The target is ChrR, an anti-sigma factor from Mesorhizobium, possibly a single domain of it: MWKGQVVTTQALTNRLERGSRFIDLNSVEWTQAEPGVYMKAIYKDEASGESTILMKLDPGTRSAMHSHDQLEEVLVLEGSFSDRDNTYTAGQYCIRAVGAEHETFSEHGGIVLLIYRK

The starting binder is a nanobody: EVQLQESGGGLVQAGGSLRLSCAASGSINSKYNVGWYRQAPGKQREVVAVIRVGGGPNYVDSVKGRFTISRDNAKNTVYLQMNSLKPEDTAVYYCNVLDLDDFFYQEWGKGTLVTVSS

Predicted starting complex, target first:
């Protein structure tokens, strides 16, 4: 198995009860979930199911976001993202209720921070 | 844990066909995105095709119309039918499963070499 093919996550996998955990996202490899869609795992708490990920879209990419049984928070870090009704650019924030399904389009590409809560 | 084993790689002349198989040690078709990725010598690994949970296949543009990803739930196996092969399709092909709802759990196969001669 060739080393550059294995996605190695350094995400925090349990709730952090004390202190701080420092994660260098540049050291976390991108995982391609679909053509033009990349993700990095940052945090997960296996007990609650809460998680945080970074998602990148190549220009012209559509992504069917998976259905959410959790509240989803989205911070746009770079570029722009559109759903059916809105376009979001860097610095803008979206909160999506439990059960919302949607496709996301990024005409020019972009990067978002995604946070899933109960 | 899920273990993946690819088979079906080999040497084929341009214009030919190959069918890759990926056998999984556990049930994968109810909760995983399944996919095929490839890496040519000196290049980064790239996605070829993915089947989403509950959805249809998605392909990188360079293989659309030539490659078909499919799965057989009874055999717990994912296939990649590769038709009209070109020398630029030469790569090691890897099977992948990815569960976006289980903290980015993923597994990779060891890869199978496909060589397309002109």
């Amino acid at each position: 198995m060739w080393k550059g093919q294995v996605v190695t996550t350094q995400a925090l996998t349990n709730r952090l009860e004390r202190g701080s955990r420092f994660i260098d996202l540049n050291s976390v490899e991108w995982t391609q979930a679909e053509p033009g869609v990349y993700m990095k795992a940052i945090y997960k708490d296996e007990a609650s199911g809460e998680s945080t990920i970074l998602m990148k879209l190549d220009p012209g990419t559509r992504s069917a976001m998976h259905s959410h049984d959790q509240l989803e928070e989205v911070l746009v870090l770079e570029g722009s993202f559109s759903d059916r009704d809105n376009t979001y650019t860097a610095g803008q924030y979206c909160i999506r209720a439990v059960g919302a399904e949607h496709e996301t389009f990024s005409e020019h590409g972009g990067i978002v921070l995604l946070i899933y809560r109960k | 844990e899920v273990q993946l084993q690819e088979s079906g790689g080999g040497l084929v002349q341009a214009g030919g066909s190959l069918r890759l198989s990926c056998a999984a040690s556990g049930s994968i078709n109810s909760k995983y995105n399944v996919g095929w990725y490839r890496q040519a010598p000196g290049k980064q690994r790239e996605v070829v095709a993915v089947i989403r949970v509950g959805g249809g296949p998605n392909y990188v543009d360079s293989v659309k119309g030539r490659f078909t990803i499919s799965r057989d739930n009874a055999k717990n196996t994912v296939y990649l039918q590769m038709n009209s092969l070109k020398p630029e399709d030469t790569a090691v092909y890897y099977c992948n499963v990815l569960d976006l709802d289980d903290f980015f759990y993923q597994e990779w196969g060891k890869g199978t070499l496909v060589t397309v001669s002109s």

The site is mostly β-strand, with loops alongside. The nanobody's framework and CDR2 meet the target from Gln32 to Pro35, while CDR3 reaches Ala33, Met39, Ala41, Lys44 and Ile53. Numbering is sequential along each chain, with no antibody scheme applied.

All structures and binding outcomes here are predictions, untested by experiment. Each candidate is built on the best design so far, called the reference, and compared with it.

## Candidate 1: V50T and L98N

The binder's Val50, in CDR2, rests against target Glu34, and its CDR3 Leu98 against Ala33. Per the model, making both polar probably impairs recognition of the target. No reliable complex emerges, so the loss of nonpolar packing is only a possible cause.

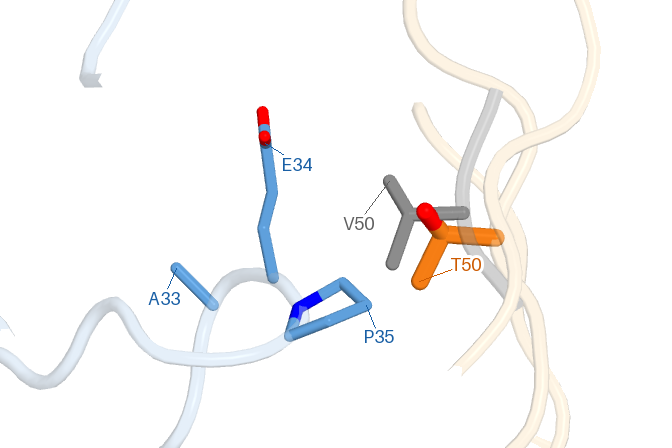
V50T near target Ala33, Glu34 and Pro35, with the old side chain gray, the new one orange and target residues blue. These views use one predicted model apiece and draw its polar contacts as dashes; the text goes by what most predictions agree on, which may be fewer bonds.

## Candidate 2: V50K and R52K

Both mutations face target Glu34. Val50 packs against it, while CDR2's Arg52 forms a salt bridge to it and touches Ala64. Against the reference, the lysine pair likely loses on predicted binding. Its placement is uncertain, suggesting that positive charge near Glu34 is not enough.

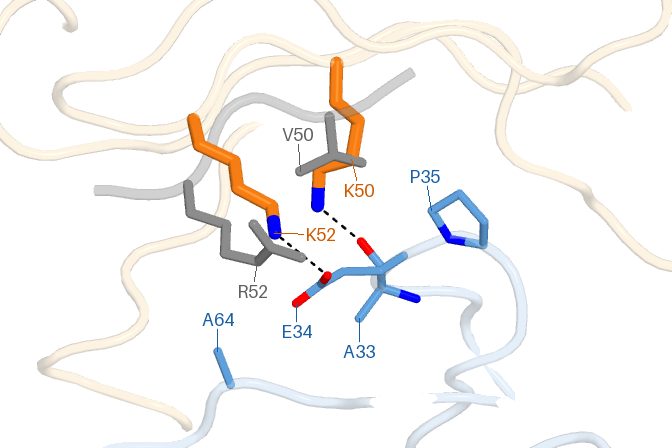
R52K and V50K near target Ala33, Glu34, Pro35 and Ala64.

## Candidate 3: V50I, L98I and D101G

Isoleucines replace the binder's contacts with target Glu34 and Ala33, and glycine replaces CDR3's Asp101, which grazes Ser67. The computed consequence for complex formation is a loss, with no dependable docking. Altered side-chain shape or a floppier loop could be responsible.

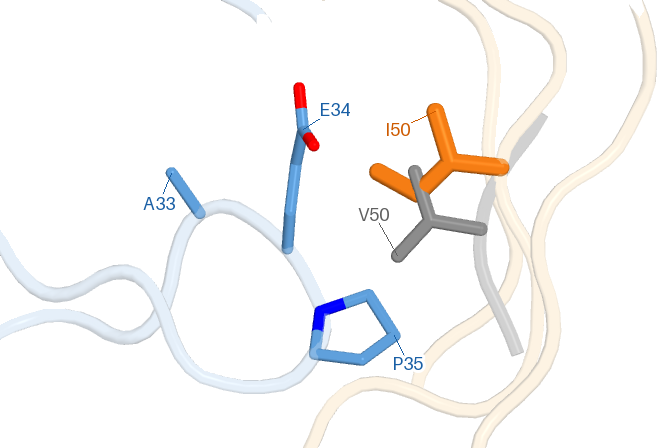
V50I near target Ala33, Glu34 and Pro35.

## Candidate 4: G54N and D101I

CDR2's Gly54 has no lasting target contact, and Asp101 only brushes target Ser67. Per the model, this pair probably enhances recognition, and it becomes the reference. The binder shifts, with Ile101 lightly touching target Lys44 and Asn54 still free. These sparse contacts don't explain the gain.

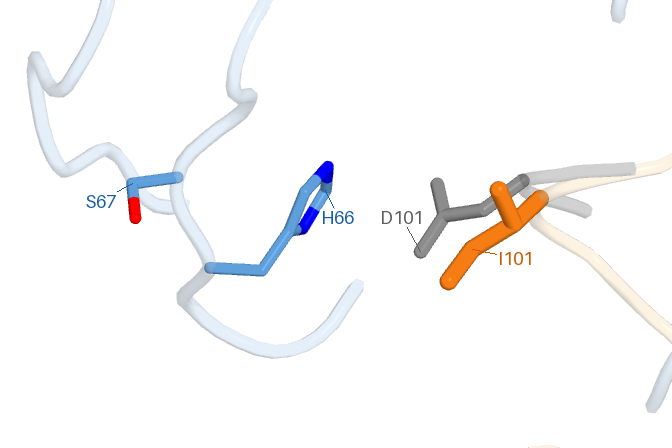
D101I near target His66 and Ser67.

## Candidate 5: V50L and L100F

Two nonpolar binder residues grow: Val50, against target Glu34, and CDR3's Leu100, against Met39. The candidate likely trails the reference by a wide margin in predicted binding. The model cannot place it reliably, perhaps because the extra bulk crowds the interface.

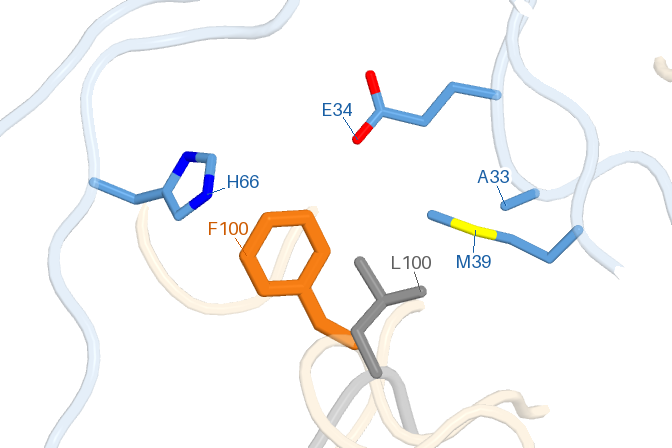
L100F near target Ala33, Glu34, Met39 and His66.

## Candidate 6: L98M, F104W and Y105P

All three sit in CDR3. Leu98 touches target Ala33, Phe104 lies against Ala41, Tyr43 and Lys44, and Tyr105 has no consistent partner. The predicted consequence is a large gain, and all three are carried forward.

The binder repositions. Met98 keeps Ala33, Trp104 adds Ala11 and Ile53, and Pro105 meets Met39, which Leu100 leaves. The binder's Asp99 gains a salt bridge to Lys44, Asp102 a hydrogen bond to Ser51, and Ile101 a contact with Tyr116. Hydrogen bonds from its Tyr37 to the Gln32 backbone and Asn58 to Glu34 disappear. A broader ring and a stiffer loop plausibly seat CDR3 better, though no single mutation can take the credit.

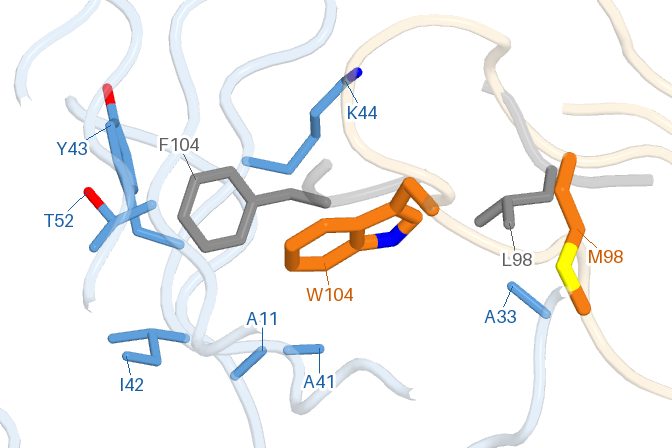
F104W and L98M near target Ala11, Ala33, Ala41, Tyr43 and Lys44, with the old binder laid onto the new pose.

## Candidate 7: D102N and W104F

CDR3's Asp102 pairs with target Lys44, hydrogen-bonds to Ser51 and touches Ile53 and Tyr116. Trp104 covers the patch around Ala41. Per the model, these mutations probably impair recognition severely. Asn102 keeps the hydrogen bond but cannot form the salt bridge, Phe104 misses Ala11 and Ile53, and the binder's Phe103 leaves Val37. Both charge and ring size may matter.

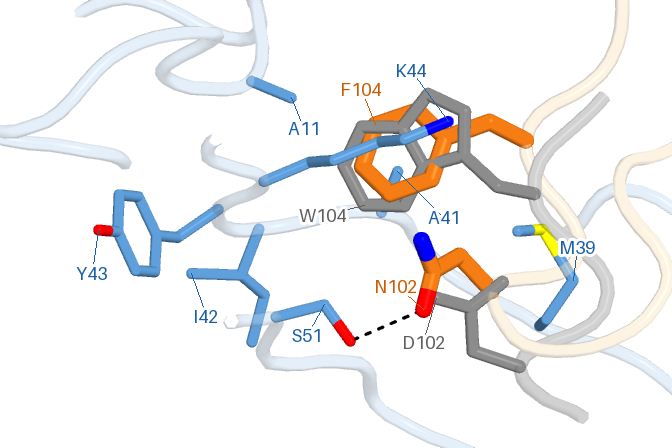
W104F and D102N near target Ala11, Ala41, Tyr43, Lys44 and Ser51.

## Candidate 8: N33Y and D99L

CDR1's Asn33 skims target Glu34, and Asp99 forms a salt bridge with Lys44. Against the reference, this candidate likely loses heavily on modelled binding, and its position is unresolved. Leucine cannot pair with the lysine's charge, though the bulky tyrosine may also interfere.

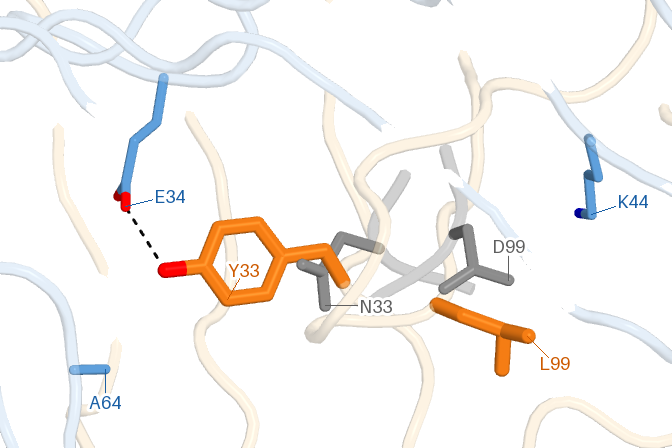
N33Y and D99L near target Glu34, Lys44 and Ala64.

## Candidate 9: D102N and W104E

This pair removes the charge facing target Lys44 at binder position 102 and puts one at 104, where tryptophan spans Ala11, Ala41, Tyr43, Lys44 and Ile53. The computed consequence is a large loss. The binder moves, Glu104 retains only Ala41, and Asn102 just grazes Lys44 and Ile53. A carboxylate seems a poor substitute for a ring on this largely nonpolar patch.

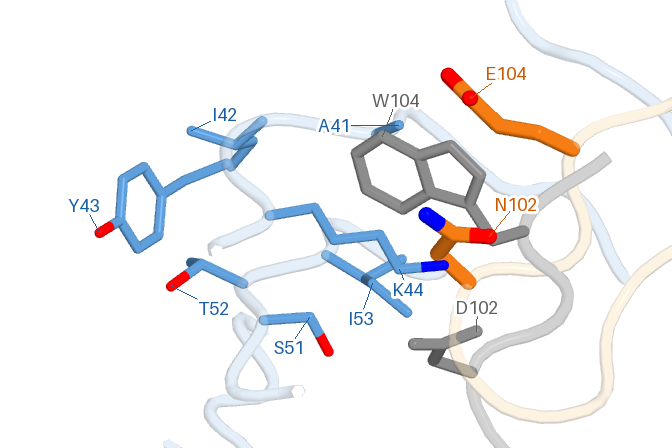
W104E and D102N near target Ala41, Tyr43, Lys44, Ser51 and Ile53.

## Candidate 10: V50L and I101F

The binder's Val50 contacts target Glu34, and Ile101 sits against His68 and Tyr116. Per the model, enlarging both probably does serious harm to recognition. No trustworthy arrangement emerges. Crowding is plausible at either position, and V50L is shared with candidate 5.

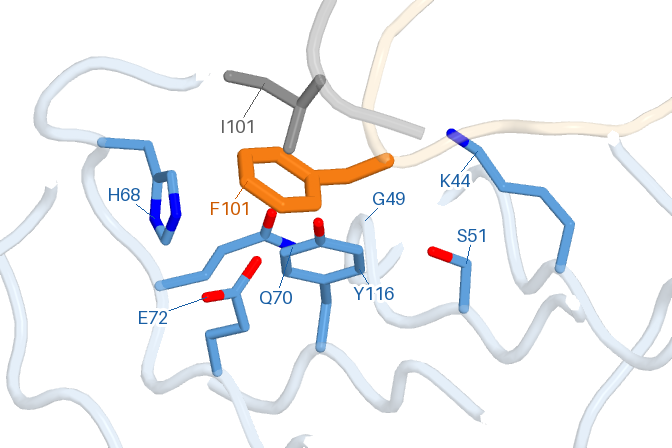
I101F near target His68, Gln70 and Tyr116, with the variant laid onto the earlier design's pose.

## Candidate 11: D102R and F103R

Arginines replace Asp102, a partner of target Lys44, and CDR3's Phe103, which lies on Ala33, Glu34, Val37 and Met39. The candidate likely falls far behind the reference in predicted binding. Arg102 finds a salt bridge with Glu46 and Arg103 a hydrogen bond with Tyr116, but both binder salt bridges to Lys44 vanish. The new polar links apparently cannot repay that and the missing aromatic ring.

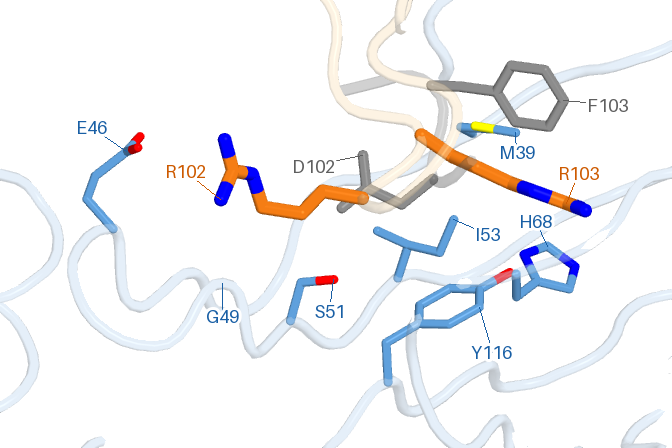
F103R and D102R near target Met39, Glu46, Ser51, Ile53 and Tyr116.

## Candidate 12: R52K and D102E

Both mutations preserve charge: Arg52 pairs with target Glu34, and Asp102 with Lys44. The modelled consequence is a large loss. Lys52 keeps its salt bridge, but Glu102 neither pairs with Lys44 nor hydrogen-bonds to Ser51, and the binder's Asp99 loses Lys44 too. Glutamate may simply be too long for this network.

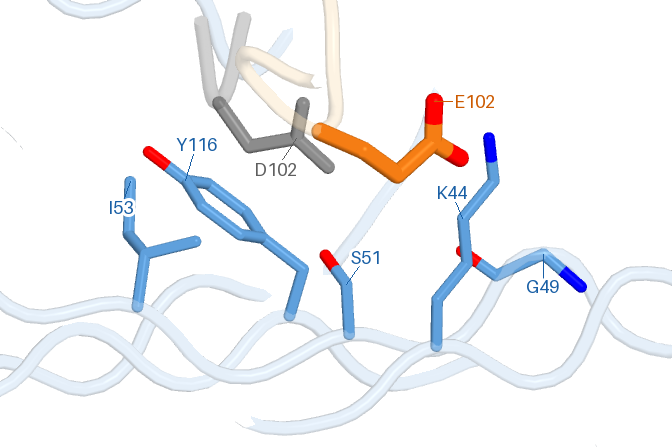
D102E near target Lys44, Ser51, Ile53 and Tyr116.

## Candidate 13: N54K and L100Y

Neither Asn54 in CDR2 nor Leu100 in CDR3 holds a persistent target contact in the reference. Per the model, these mutations probably enhance recognition, and both are kept. Lys54 stays free and Tyr100 brushes target Ser67. The benefit may be indirect, since the binder's Asn33 now hydrogen-bonds to Glu34 and Phe103 reaches Met55.

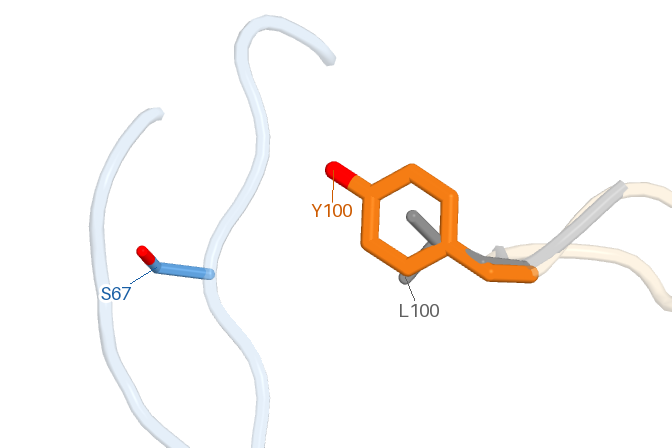
L100Y near target Ser67.

## Candidate 14: D102N and W104E

Candidate 9's mutations return on the updated reference, where Asp102 still engages target Lys44 and Ser51, and Trp104 also touches Met39. They likely lose badly on predicted binding. The binder shifts, Glu104 comes off the target, and Asn102 merely rests on Lys44. The changes at 54 and 100 apparently cannot compensate.

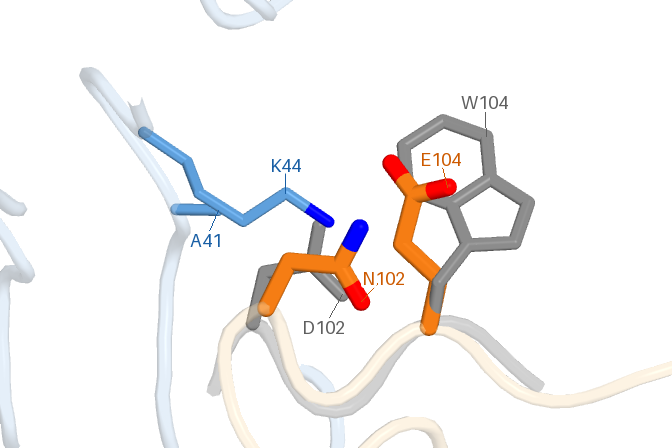
W104E and D102N near target Ala41 and Lys44, with the old binder laid onto the new pose.

## Candidate 15: G56S, D102T and W104E

CDR2's Gly56 makes no regular target contact, while Asp102 and Trp104 flank target Lys44. The computed consequence is a large loss. In a shifted complex, Ser56 stays free, Thr102 touches Ala41 and Ile53, and Glu104 only Ala41. Losing the charge pair and the ring is again the likely cause.

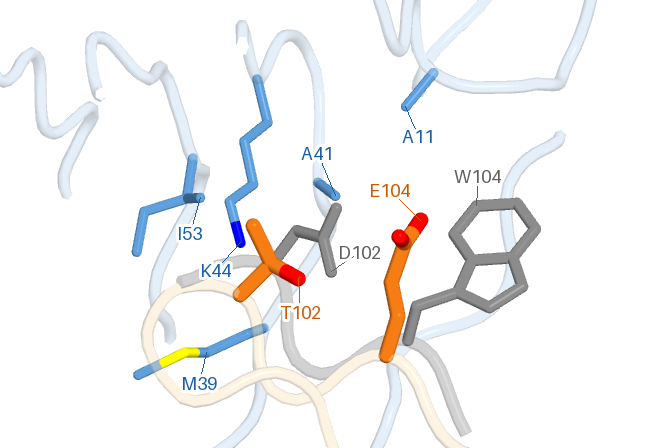
W104E and D102T near target Ala11, Met39, Ala41, Lys44 and Ile53, with the old binder laid onto the new pose.

## Candidate 16: D99H, I101L and D102S

The binder's Asp99 and Asp102 both pair with target Lys44, and Ile101 lies against His68 and Tyr116. Per the model, this trio probably impairs recognition sharply. Leu101 keeps His68 and hydrogen-bonds to Tyr116 through its backbone, but His99 disengages and Ser102 makes only glancing contacts. Trp104 is still present, suggesting that it cannot make up for the missing aspartates.

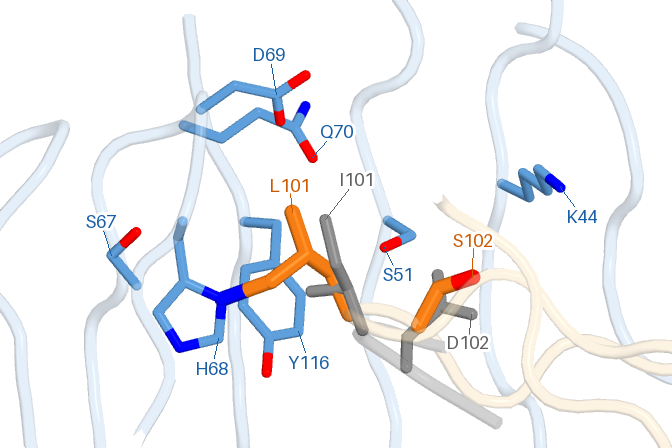
I101L and D102S near target Lys44, Ser51, His68 and Tyr116.

## What the target wants

The best design is candidate 13, which carries G54K, L98M, L100Y, D101I, F104W and Y105P. It has a confidently modelled interface and far better predicted binding than the start: EVQLQESGGGLVQAGGSLRLSCAASGSINSKYNVGWYRQAPGKQREVVAVIRVKGGPNYVDSVKGRFTISRDNAKNTVYLQMNSLKPEDTAVYYCNVMDYIDFWPQEWGKGTLVTVSS

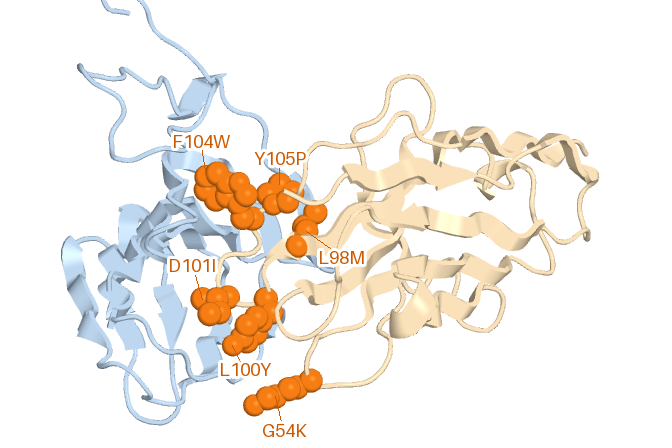
The final complex, with the target pale blue, the binder pale orange and side chains that differ from the start as orange spheres.

The predictions favor a CDR3 that combines short acidic side chains with broad nonpolar ones. Asp99 and Asp102 pair with target Lys44, and Asp102 also hydrogen-bonds to Ser51. Trp104 covers Ala11, Met39, Ala41, Tyr43, Lys44 and Ile53, while Phe103 covers Ala33, Val37, Met39 and Met55. Around them, Met98 meets Ala33, Ile101 meets His68 and Tyr116, and Pro105 meets Met39.

At the other edge, the modelled interface pairs target Glu34 with a positive Arg52 and a polar Asn33. Framework residues Tyr37 and Val47 add hydrogen bonds to target Ala33 and Gln32, respectively.

The predictions argue against neutralizing, reversing or lengthening Asp102, replacing Asp99, putting charge at 103 or 104, shrinking Trp104, or altering Val50. Mutations always come in groups here, so these warnings rest on combinations. Loosely engaged positions such as 54 and 100 appear to leave more room for change.